Student: The target is a DUF6930 domain-containing protein from Pseudomonadota: MPIEPSDYAHNEAWLLFQLNEAPVMTEADGDFNAMAIMEVATGMIFGMELVQVSMSGLPEFLSRKLLADAEGQSGSRPQKLFIATEYHADDLVKVAEAMGIEVERVPAKDLSGITQEAREGFAAHVSGGRIQ

The starting binder is a nanobody: QVQLVESGGRLVQTGGSLRLSCAASGDTFGLYAMGWFRQAPGKEREFVAAINPRRGSTYYADSVAGRFTISRDNAKNTVALQMNSLKPEDTAIYYCAAQQFVNLPRVKLYWGQGTQVTVSS

How does it sit, numbering each chain sequentially rather than by an antibody scheme?

Tutor: Both the structures and the effects of substitutions are computed predictions, not measurements. The binder's CDR2 loop gathers around target Glu117, while CDR3 covers a largely hydrophobic patch including target Ile45, Leu50 and Phe122. CDR1 reaches target Gly43 and His125, and the framework rests against target His10, Thr42 and Met44.

Student: Binder Arg106 grazes target Met48, and binder Val107 lies against target Ile45. Would R106F/V107K hurt binding?

Tutor: Yes, it's predicted to hurt, so the starting design remains the parent, the best so far. The mutant has no reliable placement. Lysine's charge may suit that hydrophobic patch poorly, but either substitution could be responsible.

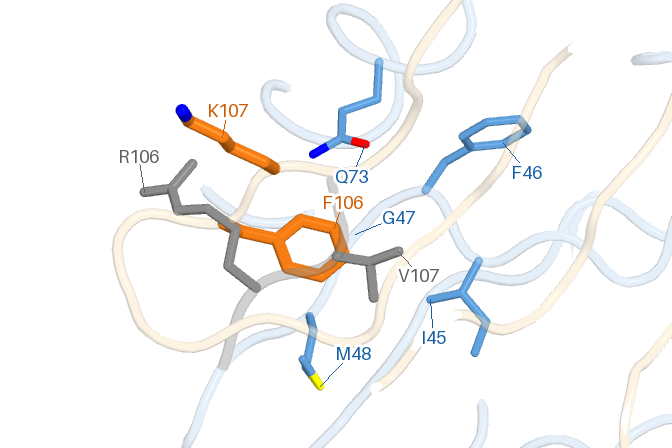
R106F/V107K overlaid on the parent's pose near target Ile45 and Met48, with old side chains gray, new ones orange and target residues blue. In every panel, a dashed line is a polar contact in that particular model; the text follows the consensus of the predictions, so the two can differ.

Student: Binder Ala33 only brushes target Met44. Any binding benefit from A33Y?

Tutor: Yes, a large predicted benefit, and this becomes the parent. The tyrosine lies along target Thr42, Gly43 and Met44, hydrogen-bonding to Thr42's backbone. Binder Phe101 also gains target Leu19, and binder Leu109 gains target Met44. Alanine may suit this loop poorly, though the new contacts need not be what drives the gain.

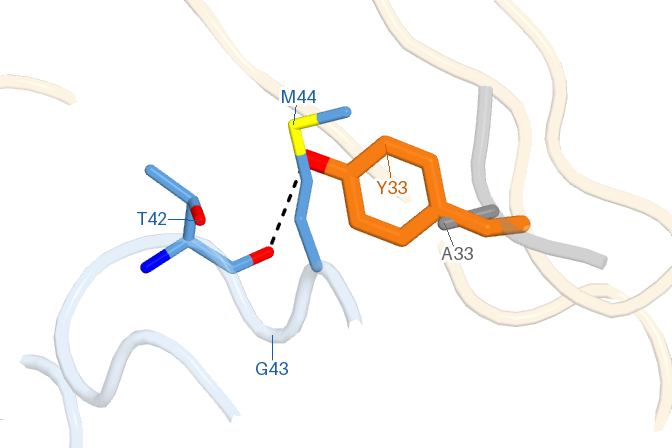
A33Y beside target Thr42, Gly43 and Met44.

Student: Binder Arg55 has a backbone hydrogen bond to target Glu117 and a salt bridge with target Glu120. Does R55Y strengthen binding?

Tutor: No, predicted binding gets much weaker. Tyrosine touches both glutamates but makes neither bond, and binder Arg54 loses its backbone hydrogen bond to target Glu117. This acidic helix probably favors a positive partner.

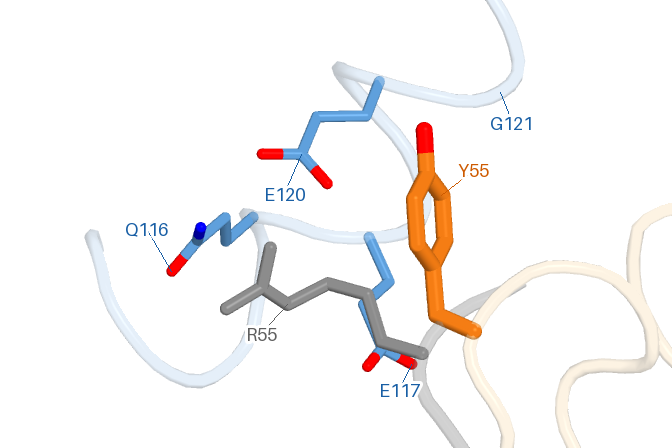
R55Y beside target Glu117 and Glu120.

Student: Would Y33S hurt, given the tyrosine's contacts with target Thr42 through Met44?

Tutor: No, likely no real effect, and the parent keeps tyrosine. Serine merely grazes target Met44, and the contacts recently gained by binder Phe101 and Leu109 disappear. The contacts don't explain why serine matches tyrosine when alanine doesn't.

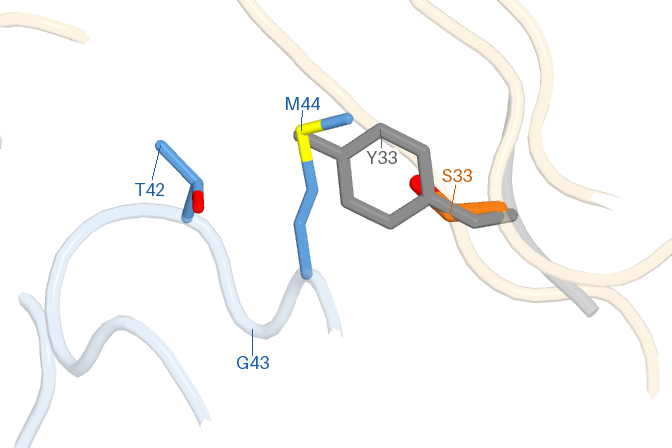
Y33S near target Thr42, Gly43 and Met44.

Student: Binder Gly30 hardly reaches target His125. Any benefit from G30D?

Tutor: No benefit and no harm are predicted, so glycine stays. Aspartate hydrogen-bonds to that histidine, but binder Phe29 loses contact with it. The gains and losses may cancel.

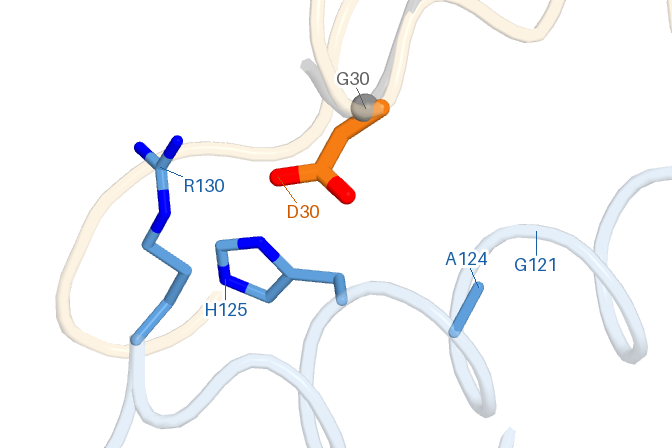
G30D near target Ala124, His125 and Arg130.

Student: Binder Phe29 touches target His125, Gly128 and Arg130, while binder Asn52 meets target Glu117. Does F29I/N52T strengthen binding?

Tutor: No, it's expected to get much weaker, and no dependable pose emerges. Both replacements branch close to the backbone and might disturb their loops, but their effects can't be separated.

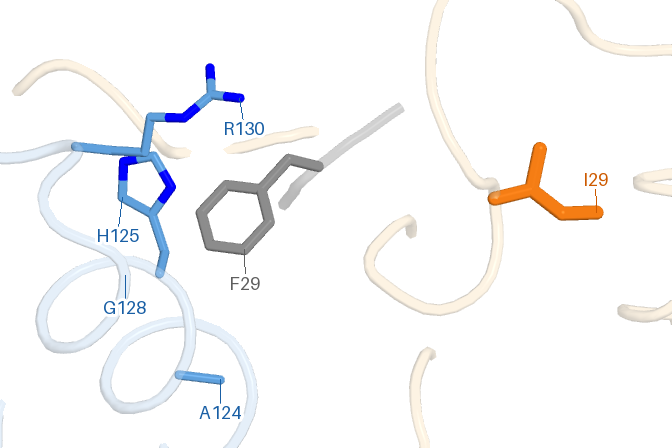
F29I overlaid on the parent's pose near target His125, Gly128 and Arg130.

Student: Would Y33I hurt? It replaces the binder tyrosine that bonds to target Thr42's backbone.

Tutor: No, little change is predicted, and the parent stands. Isoleucine lacks that bond but still nestles against target Gly43 and Met44. As with serine, the ring and its hydrogen bond appear dispensable.

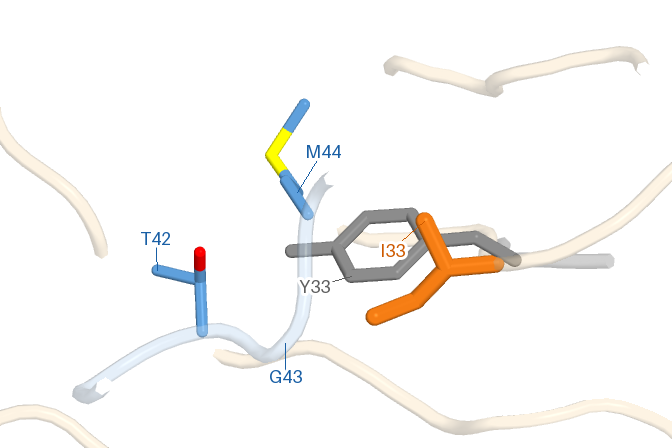
Y33I alongside target Thr42, Gly43 and Met44.

Student: Binder Pro105 sits against target Leu50, Phe122 and Ile131. Any benefit from P105S?

Tutor: Yes, a predicted benefit, and it joins A33Y in the parent. Serine keeps only target Leu50, but binder Asn103 gains a backbone hydrogen bond to target His125, and binder Leu104 reaches target Val24. Removing proline's backbone constraint may let CDR3 settle more comfortably.

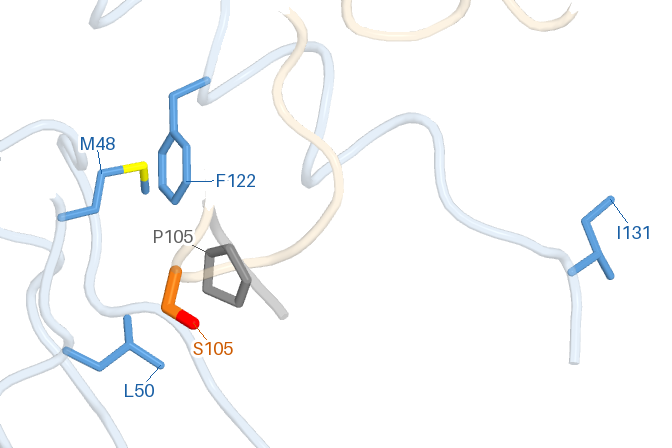
P105S beside target Leu50, Phe122 and Ile131.

Student: Binder Leu104 now touches target Val24 and Leu50. Does L104A strengthen binding?

Tutor: No, modelled binding stays about the same, so leucine remains. Alanine meets target Phe122 instead, and binder Asn103 loses its hydrogen bond. The loop seems able to rearrange around a smaller side chain.

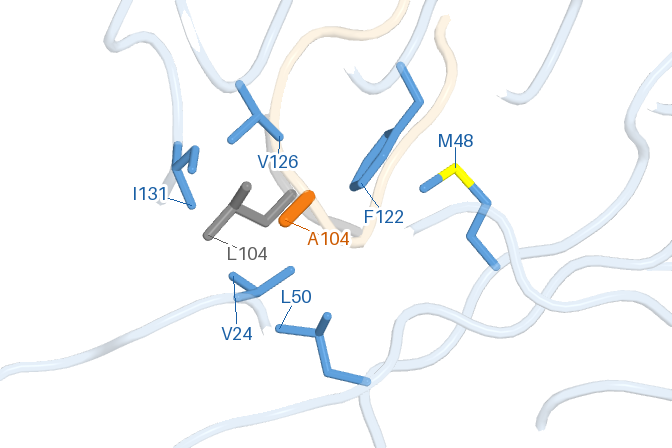
L104A near target Val24, Leu50 and Phe122.

Student: In this parent, binder Phe29 rests on target His125 and Gly128. Would F29L hurt?

Tutor: No, the prediction shows no real effect, and phenylalanine stays. Leucine retains only target Gly128, suggesting that the ring's contact with the histidine adds little.

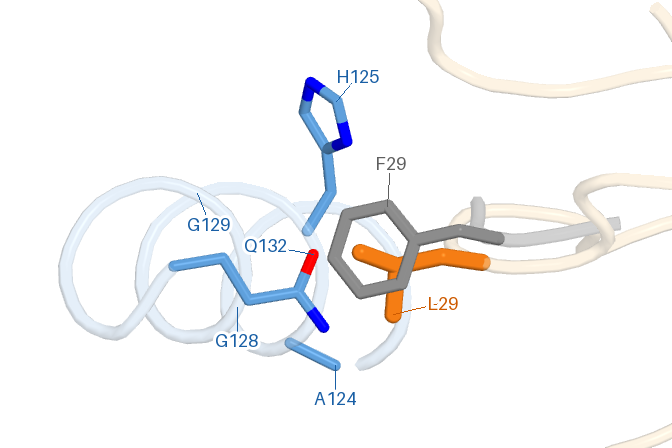
F29L near target His125 and Gly128.

Student: Binder Arg55 contacts target Gln116, Glu117 and Glu120, while binder Arg106 skims target Met48. Any benefit from R55N/R106Y?

Tutor: None. It's a large predicted liability, with no trustworthy pose. Losing the salt bridge is a plausible cause, although an aromatic residue at binder position 106 may contribute too.

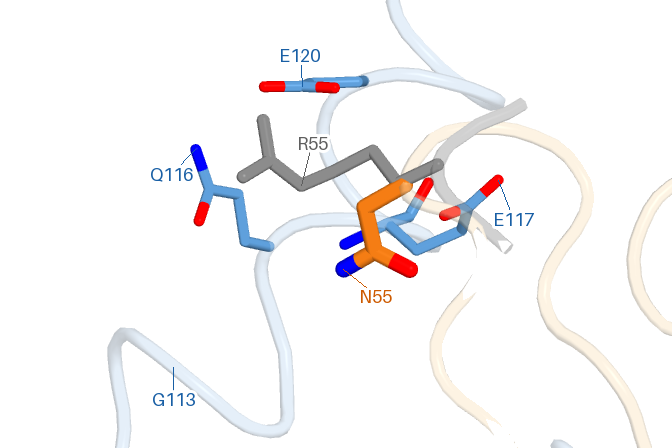
R55N overlaid on the parent's pose near target Gln116, Glu117 and Glu120.

Student: R55H/L104V replaces that same salt-bridging arginine and the leucine against target Val24 and Leu50. Does it strengthen binding?

Tutor: No, computed binding gets much weaker. Valine keeps both contacts and adds target Phe122, while histidine offers target Glu120 a hydrogen bond in place of the salt bridge. Since binder position 104 tolerates alanine, the shorter, mostly neutral histidine is the likelier cause, though this mutant doesn't isolate it.

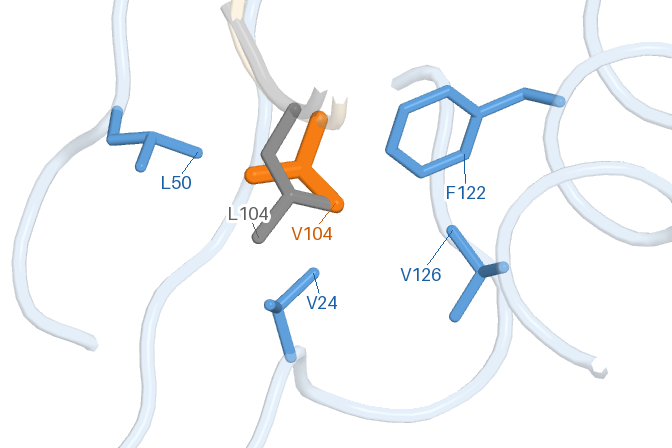
L104V beside target Val24, Leu50 and Phe122.

Student: Binder Phe101 lies among target Leu19, Ile45, Met48, Gly121, Phe122 and His125. Would F101R hurt?

Tutor: Yes, it's predicted to hurt badly, and the mutant can't be placed with confidence. Burying a charge in this mostly nonpolar pocket is probably costly, as is losing the ring that fills it.

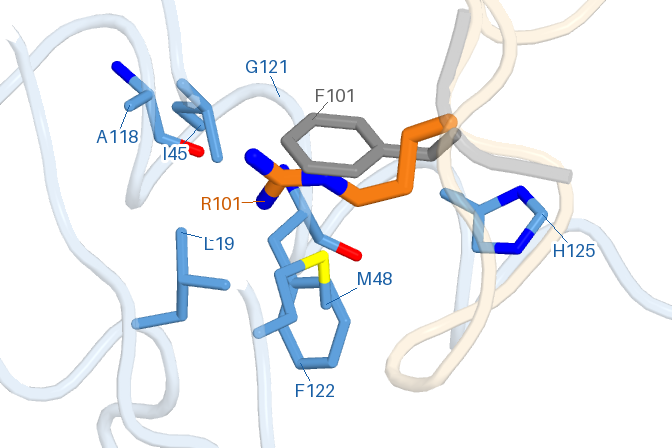
F101R overlaid on the parent's pose near target Leu19, Ile45, Phe122 and His125.

Student: Binder Tyr59 leans on target Pro5, Thr42 and Gly43. Any benefit from Y59S?

Tutor: None, and the predicted cost is large. Serine scarcely reaches target Pro5 and Ala41, and binder Arg54 and Arg55 both lose their backbone hydrogen bonds to target Glu117. The ring may brace CDR2 against the target.

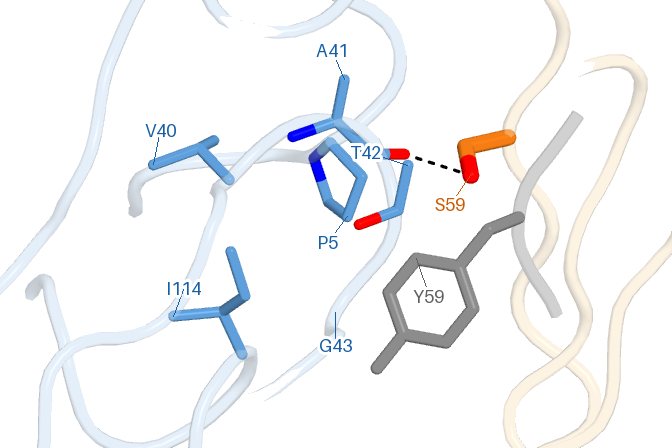
Y59S near target Pro5, Ala41, Thr42 and Gly43.

Student: Binder Asn103 makes a backbone hydrogen bond to target His125, and binder Val107 touches target Ile45 and Met48. Does N103G/V107M strengthen binding?

Tutor: Yes, it's predicted to, and both substitutions are kept. Glycine preserves the backbone bond, while methionine holds on to target Ile45 alone. The contacts don't explain the gain. Glycine's freedom or methionine's flexible, nonpolar chain might help, but neither can be credited separately.

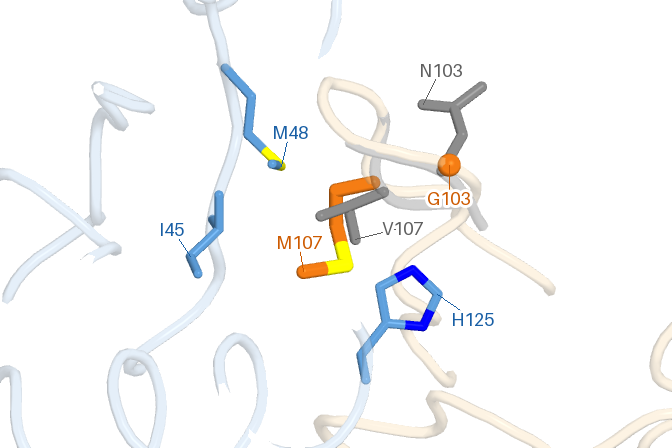
N103G/V107M near target Ile45, Met48 and His125.

Student: Which design is best overall?

Tutor: The one carrying A33Y/N103G/P105S/V107M. Its interface is confidently modelled, and its predicted binding is far better than the starting design's.

Its sequence is: QVQLVESGGRLVQTGGSLRLSCAASGDTFGLYYMGWFRQAPGKEREFVAAINPRRGSTYYADSVAGRFTISRDNAKNTVALQMNSLKPEDTAIYYCAAQQFVGLSRMKLYWGQGTQVTVSS

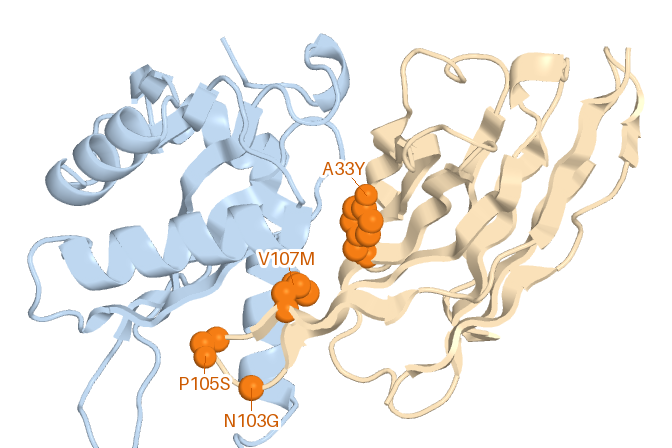
The final complex, with the target pale blue, the binder pale orange and side chains that differ from the start as orange spheres.

Student: So what does this target want from a binder?

Tutor: The predictions favor three binder anchors: Phe101 filling the hydrophobic pocket by target Phe122, Arg55 bringing positive charge to target Glu117 and Glu120, and Tyr59 laying its ring against target Pro5 and Thr42. At binder position 33, tyrosine, serine and isoleucine fare alike, and alanine is disfavored. In CDR3, the predictions prefer serine to proline at 105, along with the pair Gly103 and Met107. The binder also tolerates leucine at 29, aspartate at 30 and alanine at 104.

They argue against putting charge in the pocket, replacing binder Arg55 with a neutral residue, or trimming binder Tyr59 to serine. R106F/V107K and F29I/N52T are disfavored as pairs, with the responsible substitutions unresolved.